# A Nanobody on the Helical Face of an Acyl Carrier Protein

The binder covers a largely helical surface of acyl carrier protein from Corynebacterium, a member of the family that ferries growing acyl chains during fatty acid synthesis. The chain shown may be one domain of a longer protein. The surface is mixed: leucine, valine and tyrosine side chains form a greasy strip, aspartates border it, and a histidine and a phenylalanine lie toward one end. The structures and outcomes described here are computed, not measured; they are likely but unverified.

Target, acyl carrier protein: MLLLMTSIDSPDSGIERRTADLKTLAGILQDTTGVDASEITPDTNLVEDLHISSLSLIETTVRAEEALGVQLEDEHVLSFNTVGDFLDYVDGLRVLSAREKTGAQ

Starting binder, a nanobody: QVQLQESGGGLVQPGGSLRLSCIASGRTFSIFVIGWFRQVPGKERTFVSGILWKNGITYYVNSVKGRFTISRDRAKNTVYLQMNSLKPEDTAVYYCAAYYYGEYDGYWGQGTQVTVSS

The two are predicted to dock like this:
Amino acid sequence: MLLLMTSIDSPDSGIERRTADLKTLAGILQDTTGVDASEITPDTNLVEDLHISSLSLIETTVRAEEALGVQLEDEHVLSFNTVGDFLDYVDGLRVLSAREKTGAQ
Amino acid sequence: QVQLQESGGGLVQPGGSLRLSCIASGRTFSIFVIGWFRQVPGKERTFVSGILWKNGITYYVNSVKGRFTISRDRAKNTVYLQMNSLKPEDTAVYYCAAYYYGEYDGYWGQGTQVTVSS
Repeated sequence: MLLLMTSIDSPDSGIERRTADLKTLAGILQDTTGVDASEITPDTNLVEDLHISSLSLIETTVRAEEALGVQLEDEHVLSFNTVGDFLDYVDGLRVLSAREKTGAQ
Repeated sequence: QVQLQESGGGLVQPGGSLRLSCIASGRTFSIFVIGWFRQVPGKERTFVSGILWKNGITYYVNSVKGRFTISRDRAKNTVYLQMNSLKPEDTAVYYCAAYYYGEYDGYWGQGTQVTVSS
């Protein structure tokens, strides 16, 4: 569905980044939950499908911060329902913080 | 096609409050995130607060946490920024920006002036 919402002519930012983030996050979730990364999609439910504990979700967050280069708030991550919620949060951080990071030149 | 209109700015004393509004029109679906930014003359525009449209998760720069609250009304395609305990350093032109799924650039409003002064 996400690919149908974007232009093929502009693959270098939104779609490519989100695809890479999903792959990274799925790998981390495989490590923290044991579920095969290939079965993890944006629709995957963190509790119902992955049975992730709050502790494992916090560990996932710490690893994701390092791997994705973002700073995440635990209180928001604990409220996510799906893997897609996690990805949306990361994307929002990147989009909104772009102007702040251009000041670092 | 997409248009954003800010309102609610004005002159207020330190410690006062203002509520900014941002109405998005022209396209009512696929909004990803809406943010508030501010700019002081001669400086770059800086991030203040943002909200994910789908699930309502919020973002704040540290200097406004606990004083500013962002919220949205999905039925009206409107985002609000409640600004409490205002300080002189909050003085700026405030802009809202909307980012849509599948698009790389944001759409920006014209800005609304907030002045916090004795």

Residues are numbered sequentially along each chain, not by an antibody scheme.

In the starting model, binder Phe32 (CDR1) lies against target Asp88, Asp91 and Gly92, while Val33, Phe37 and Phe47 meet Leu96. In CDR2, Leu52 covers Asp88 and Tyr89, Ile57 sits among His76, Phe80 and Tyr89, and the backbone of Thr58 hydrogen-bonds to His76. Lys65 pairs with Glu73. This design is the first running best.

## Y99R + Y104T

Both mutations fall in CDR3. Tyr99 rests on target Val95, and Tyr104 only grazes Pro11 and Gly14. It is the Y99R + Y104T mutant whose binding to the target is assessed here, and that binding is predicted to be much weaker than that of the running best, which stays unchanged. The model finds no trustworthy placement for the mutant. A charged arginine probably suits the greasy Val95 poorly, but the two mutations are not separated.

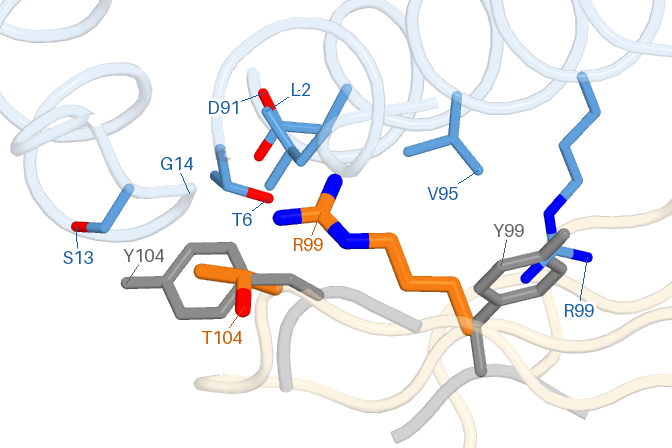
Y99R and Y104T near target Ser13, Gly14, Val95 and Arg99, with the old side chains gray, the new ones orange and the target's residues blue. Here and below, any dashes link polar atoms that lie close in one sampled model; only those that persist from model to model count as bonds in the text.

## G35W + Y101T + Y104W

Gly35, in CDR1, brushes target Leu96. In CDR3, Tyr101 lightly touches Asp88 and Tyr104 grazes Pro11 and Gly14. G35W + Y101T + Y104W may render the binder far less potent at binding the target than the running best, which is kept. Again the predicted pose is unreliable, so there are no new contacts to read. Tryptophan is far bulkier than glycine and may not fit at position 35, though this mutant cannot isolate that effect.

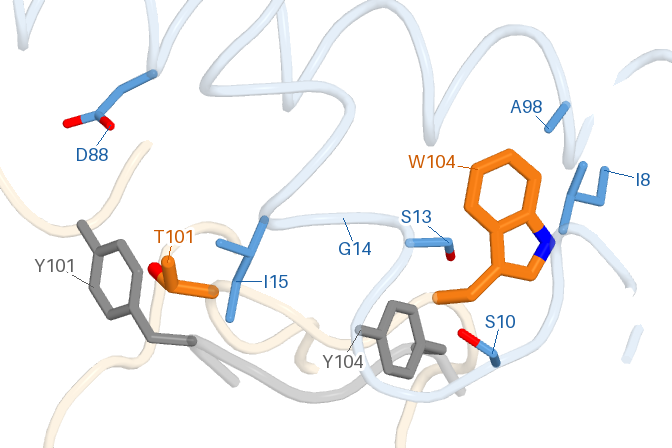
G35W + Y101T + Y104W, showing Y101T and Y104W near target Ser13, Gly14, Ile15 and Asp88.

## Y59W

Tyr59, in CDR2, lies across target Tyr89, Gly92, Leu93 and Leu96, and its side chain hydrogen-bonds to the backbone of Tyr89. Following Y59W, the complex with the target is predicted to be less stable, and the running best stands. Trp59 covers the same four residues but loses the hydrogen bond. Elsewhere, binder Lys54 gains a salt bridge with Asp88. Because this mutation is alone, the comparison is clean: the lost polar contact probably costs more than the new salt bridge returns.

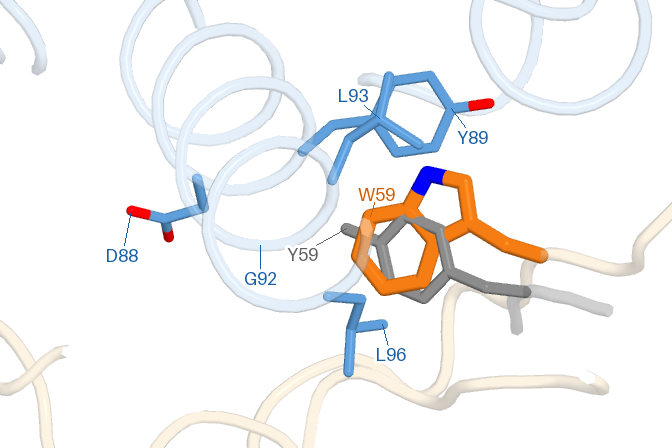
Y59W over target Tyr89, Gly92, Leu93 and Leu96, with Asp88 nearby.

## I34M + L52S + Y101P

Ile34, in CDR1, has no steady contact with the target. Leu52, in CDR2, covers Asp88 and Tyr89, and Tyr101, in CDR3, lightly touches Asp88. Set against the running best, I34M + L52S + Y101P is predicted roughly to match it; the earlier design is still carried forward. None of the three new residues holds a steady contact, and the binder shifts on the surface. Binder Gly102 now forms a backbone-to-backbone hydrogen bond with target Gly14, while Tyr104 hydrogen-bonds to Arg17 and lies against it. These gains may offset the contacts lost from Leu52.

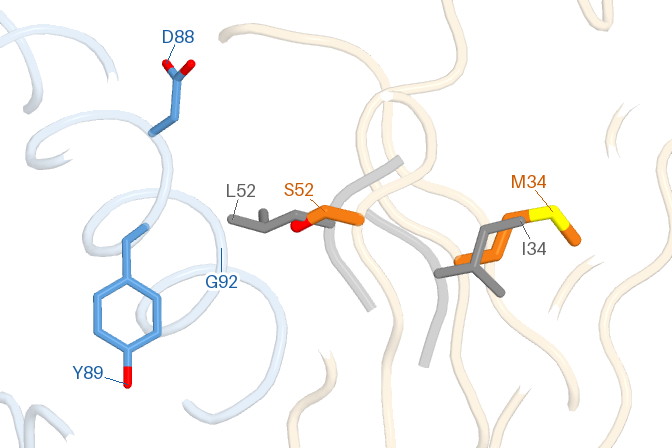
I34M and L52S beside target Asp88, Tyr89 and Gly92.

## Y59V + Y99E

This mutant alters CDR2 and CDR3 together. Tyr59 has its broad contact with Tyr89, Gly92, Leu93 and Leu96 and its hydrogen bond to the Tyr89 backbone; Tyr99 rests on Val95. The interaction made by the Y59V + Y99E mutant is predicted to lose much of its strength against the running best, which remains in place. No dependable pose emerges. Valine is smaller than tyrosine and cannot make its side-chain hydrogen bond, while glutamate brings charge to a greasy spot; either change, or both, may contribute.

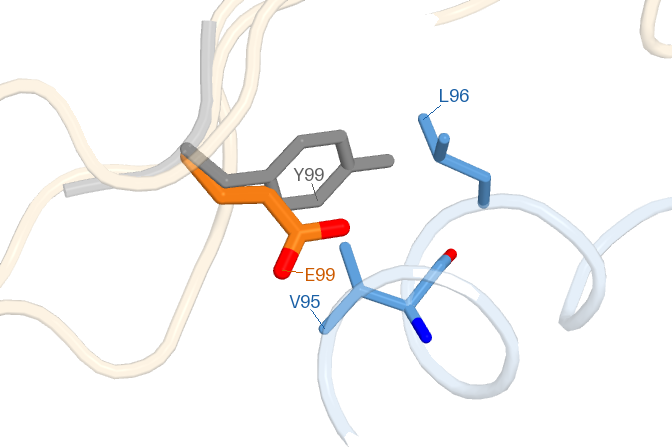
Y59V + Y99E laid onto the earlier design's pose, showing Y99E near target Val95 and Leu96.

## L52F + Y99R

Leu52 covers target Asp88 and Tyr89 from CDR2, and Tyr99 meets Val95 from CDR3. The L52F + Y99R mutant is likely to bind the target far less avidly than the running best, so neither mutation is kept. The model cannot settle where this binder sits. Arginine's charge is again a plausible problem beside Val95, but the effect of Phe52 remains unknown.

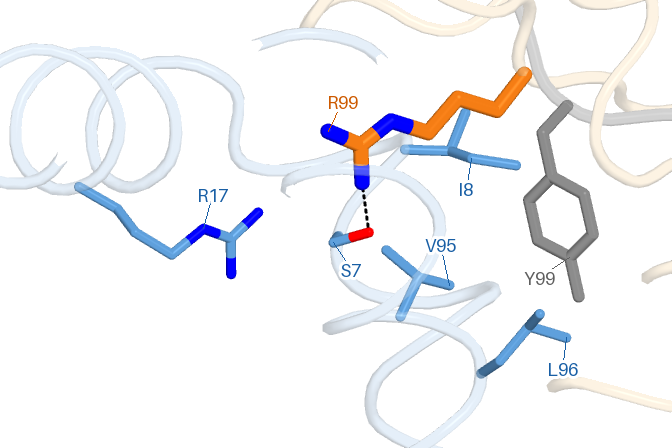
L52F + Y99R, showing Y99R near target Arg17, Val95 and Leu96.

## G102Y

Gly102, in CDR3, has no side chain to offer and no steady contact with the target. It is the G102Y mutant whose binding to the target is assessed here, and that binding is predicted to be stronger than that of the running best; G102Y becomes the new running best. Tyr102 lies against Gly14, Ile15 and Arg18, and neighboring Tyr104 now reaches Val95. With only one mutation, the gain can be credited to it: an aromatic side chain probably adds contact surface where glycine left none.

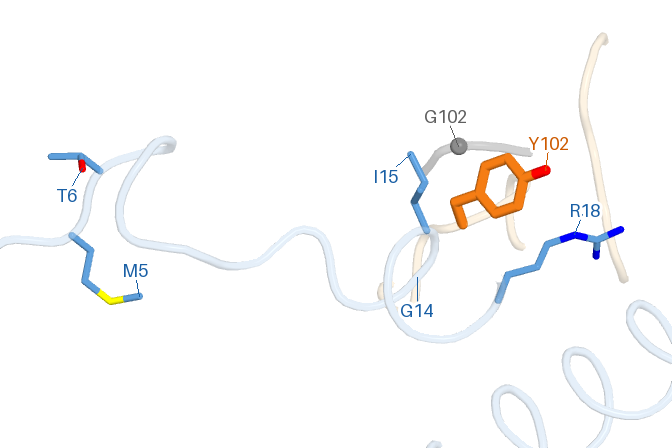
G102Y against target Gly14, Ile15 and Arg18.

## F32W + N55M + Y104K

Phe32, in CDR1, lies on target Asp88, Asp91 and Gly92. Asn55, in CDR2, grazes Asp85, and Tyr104, in CDR3, covers Gly14 and Val95. F32W + N55M + Y104K may render the binder far less potent at binding the target than the running best, which is retained. Trp32 adds Val95 to its contacts and a side-chain hydrogen bond to the Asp88 backbone, and Met55 reaches Phe80 and Asp85. Lys104 touches Ser13, with its own backbone hydrogen-bonding to target Arg99, but gives up Gly14 and Val95. Thr58 also loses its bond to His76. With contacts both won and lost, the model does not explain so large a drop.

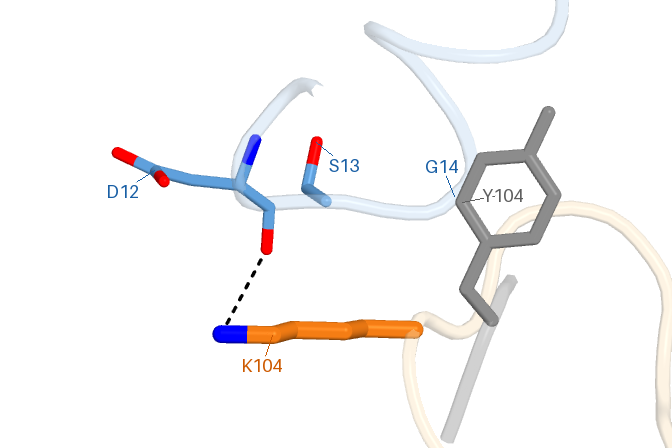
F32W + N55M + Y104K with the old binder laid onto the new pose, showing Y104K near target Asp12, Ser13 and Gly14.

## G35L + E103G

Gly35 brushes target Leu96 from CDR1, and Glu103 grazes Val95 from CDR3. Following G35L + E103G, the complex with the target is predicted to be much less stable, and the running best does not change. Leu35 finds no steady contact, Gly103 merely grazes target Arg99, and the binder shifts. Val33 and Phe37 both lose Leu96, and Phe32 loses Asp88, although Tyr101 gains a hydrogen bond to Asp91. The added bulk at position 35 may disturb this region, but E103G is not ruled out as a cause.

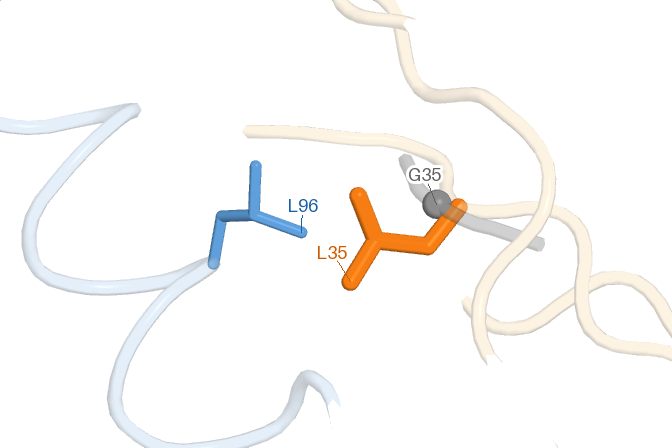
G35L + E103G, showing G35L near target Leu96.

## G35K

Here Gly35, which brushes target Leu96, is changed by itself. Measured against the running best, G35K is predicted to underperform it by a wide margin, and glycine stays. The model offers no reliable position for the mutant. This test does isolate the site: a long, charged side chain is probably ill suited to a spot beside leucine that glycine fills with almost nothing.

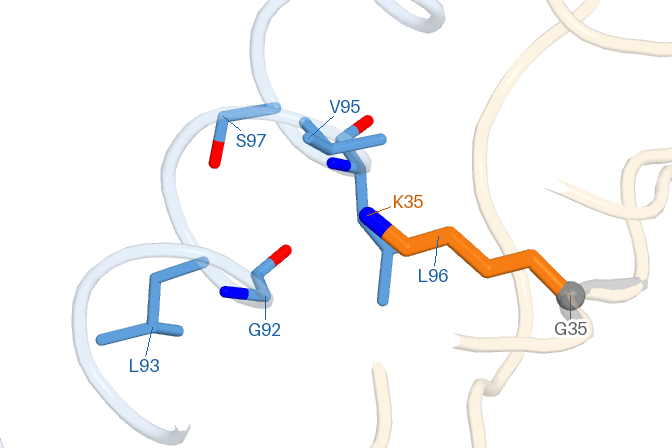
G35K laid onto the earlier design's pose, near target Gly92, Leu93, Val95 and Leu96.

## L52W + I57V + Y59L

All three mutations lie in CDR2. Leu52 touches target Asp88; Ile57 sits among His76, Phe80 and Tyr89; Tyr59 spans Tyr89, Gly92, Leu93 and Leu96 and hydrogen-bonds to the Tyr89 backbone. The interaction made by the L52W + I57V + Y59L mutant is predicted to gain strength over the running best, and all three mutations are carried forward. Trp52 now covers Tyr89, Gly92, Leu93 and Leu96, and its side chain hydrogen-bonds to the Asp88 backbone. Val57 keeps His76 and Tyr89, while Leu59 keeps only Leu93. Large, aromatic Trp52 probably takes over much of Tyr59's surface, but the share of each mutation is unresolved.

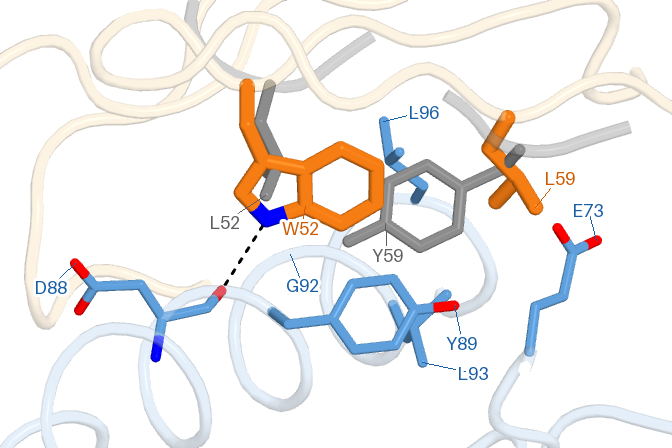
L52W and Y59L, from L52W + I57V + Y59L, around target Asp88, Tyr89, Gly92, Leu93 and Leu96.

## S30E + F32L

Both mutations are in CDR1. Ser30 has no steady contact with the target, while Phe32 lies on Asp91 and Gly92. The S30E + F32L mutant is likely to bind the target more avidly than the running best, and it takes over that role. Glu30 still touches nothing steadily. Leu32 meets Asp88 and Asp91, Trp52 adds contact with Asp88, and Tyr101 both lies against Asp88 and hydrogen-bonds to it. The smaller leucine may let these neighbors settle better, though the pair is not separated and the contacts give Glu30 no clear role.

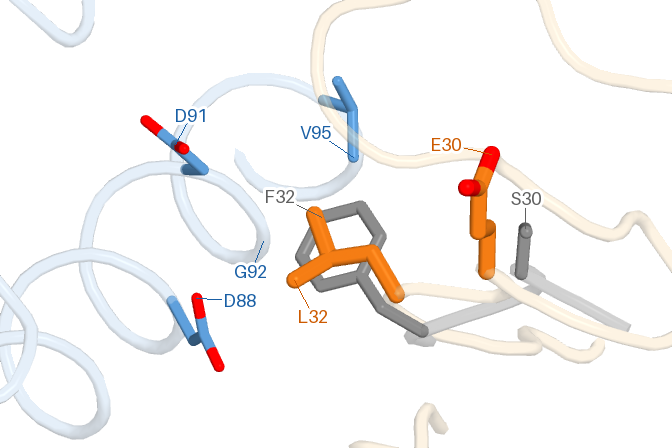
S30E and F32L near target Asp88, Asp91, Gly92 and Val95.

## V57R + Y102W

Val57, in CDR2, lies on target His76 and Tyr89; Tyr102, in CDR3, lies on Gly14, Ile15 and Arg18. It is the V57R + Y102W mutant whose binding to the target is assessed here, and that binding is predicted to be much weaker than that of the running best, which is kept. Trp102 holds the same three residues. Arg57 hydrogen-bonds to Ser79 and touches Phe80 and Tyr89, but leaves His76. Also gone are the Lys54–Asp85 salt bridge, the Thr58 backbone bond to His76 and Tyr99's contact with Leu96. Those losses probably outweigh the gains, without showing which mutation causes them.

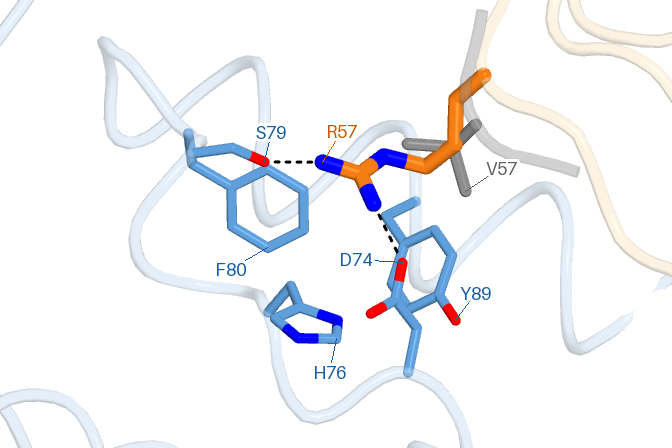
V57R + Y102W, showing V57R near target His76, Ser79, Phe80 and Tyr89.

## L32F + W52S + Y101I

Leu32 lies on target Asp88 and Asp91. Trp52 covers Asp88, Tyr89, Gly92, Leu93 and Leu96 and hydrogen-bonds to the Asp88 backbone, while Tyr101 touches Asp88 and hydrogen-bonds to it. L32F + W52S + Y101I may render the binder far less potent at binding the target than the running best, so all three original residues remain. No credible pose results. Serine is too small to replace tryptophan's broad surface, and isoleucine's side chain cannot hydrogen-bond; both may matter, but their effects are merged.

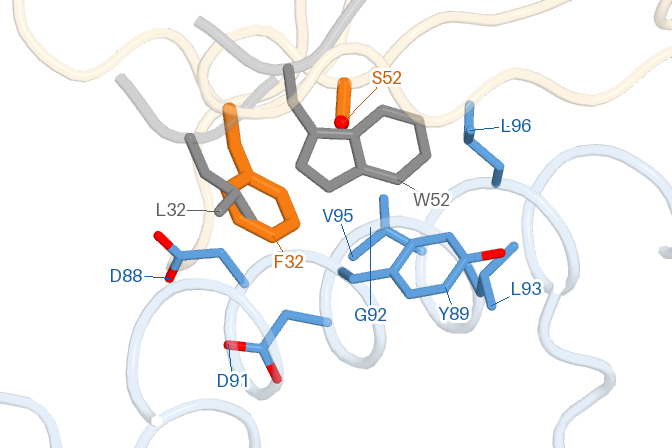
L32F and W52S, from L32F + W52S + Y101I, near target Asp88, Tyr89, Asp91, Leu93 and Leu96.

## L32H

Position 32 is now changed alone, with Leu32 lying on target Asp88 and Asp91. Following L32H, the complex with the target is predicted to be less stable, and leucine is retained. His32 keeps both aspartates and adds a side-chain hydrogen bond to the Asp88 backbone, but the binder shifts. Trp52 loses Asp88, Lys54 loses its salt bridge with Asp85, and Tyr99 loses Leu96; binder Trp108 gains only target Gly103. The local hydrogen bond probably does not repay the losses around it.

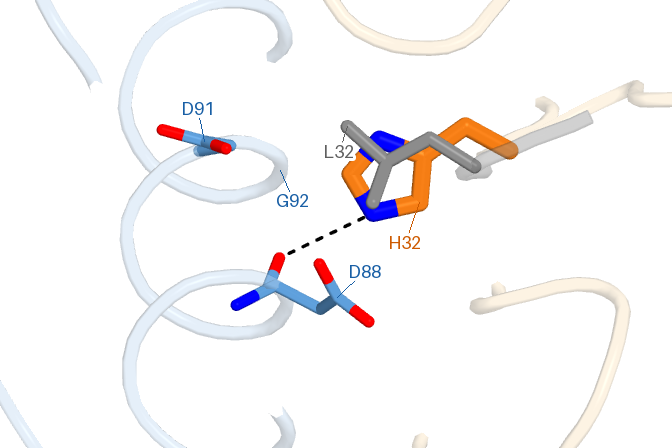
L32H near target Asp88, Asp91 and Gly92.

## Y99R + Y102K

Tyr99 rests on target Val95 and Leu96, and Tyr102 on Gly14, Ile15 and Arg18. Compared with the running best, Y99R + Y102K is predicted to fall far short, and both tyrosines stay. The binder's Arg99 holds Val95 but not Leu96, and Lys102 has no steady contact. The pose shifts, and Tyr104 exchanges its hydrogen bond to the Ser13 backbone for contact with Ile15. Lysine probably fares badly near target Arg18, since like charges repel, though Y99R may share the blame.

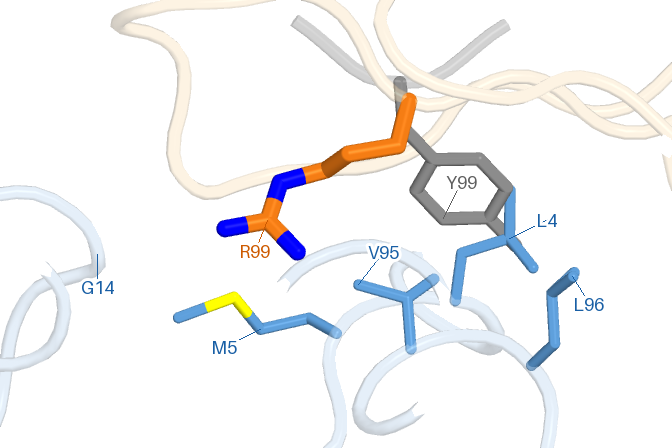
Y99R + Y102K, showing Y99R near target Gly14, Val95 and Leu96.

## The Overall Best

The overall best is the S30E + F32L mutant, which also carries G102Y and L52W + I57V + Y59L. It is predicted to bind far more strongly than the starting design, and the model is confident in its interface.

Final binder: QVQLQESGGGLVQPGGSLRLSCIASGRTFEILVIGWFRQVPGKERTFVSGIWWKNGVTLYVNSVKGRFTISRDRAKNTVYLQMNSLKPEDTAVYYCAAYYYYEYDGYWGQGTQVTVSS

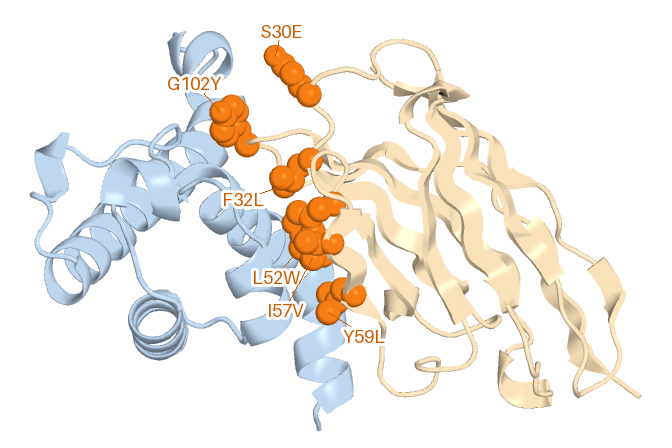
The whole final complex, with the target pale blue, the binder pale orange and the side chains that differ from the start shown as orange spheres.

## What This Target Wants from a Binder

The predictions favor a broad, mostly aromatic and greasy surface over Tyr89, Leu93, Val95 and Leu96, with polar contacts at its edges. Trp52 is the centerpiece, joining wide coverage to a hydrogen bond with the Asp88 backbone. Its arrival and its removal were each modelled alongside other mutations, so its own share is uncertain. Position 59 depends on context: tyrosine outperforms tryptophan in the starting design, yet leucine is accepted once Trp52 is present.

In CDR3, Tyr102 has the clearest support, because adding it alone improves predicted binding by covering Gly14, Ile15 and Arg18. Tyr99 belongs on Val95 and Leu96. Every mutant replacing it with a charged residue does far worse, though always with a second mutation. Tyr104 is also worth keeping, with the same reservation. Tyr101 appears useful for its hydrogen bond to Asp88 in the final design, although replacing it in the starting design, together with two other mutations, cost little in one case.

At position 32, a modest greasy side chain is favored: leucine is predicted to surpass histidine in a direct comparison. Position 57 suits small, greasy valine, while arginine there coincides with a large loss. Lys54 can pair with Asp85, and Val33, Phe37 and Phe47 support the contact with Leu96, but none of these four was varied.

The clearest thing to avoid is lysine at position 35, where glycine is best left alone; larger greasy residues there also appear only in much weaker mutants. More broadly, a new hydrogen bond is a poor bargain if it shifts the binder and breaks the contacts around it.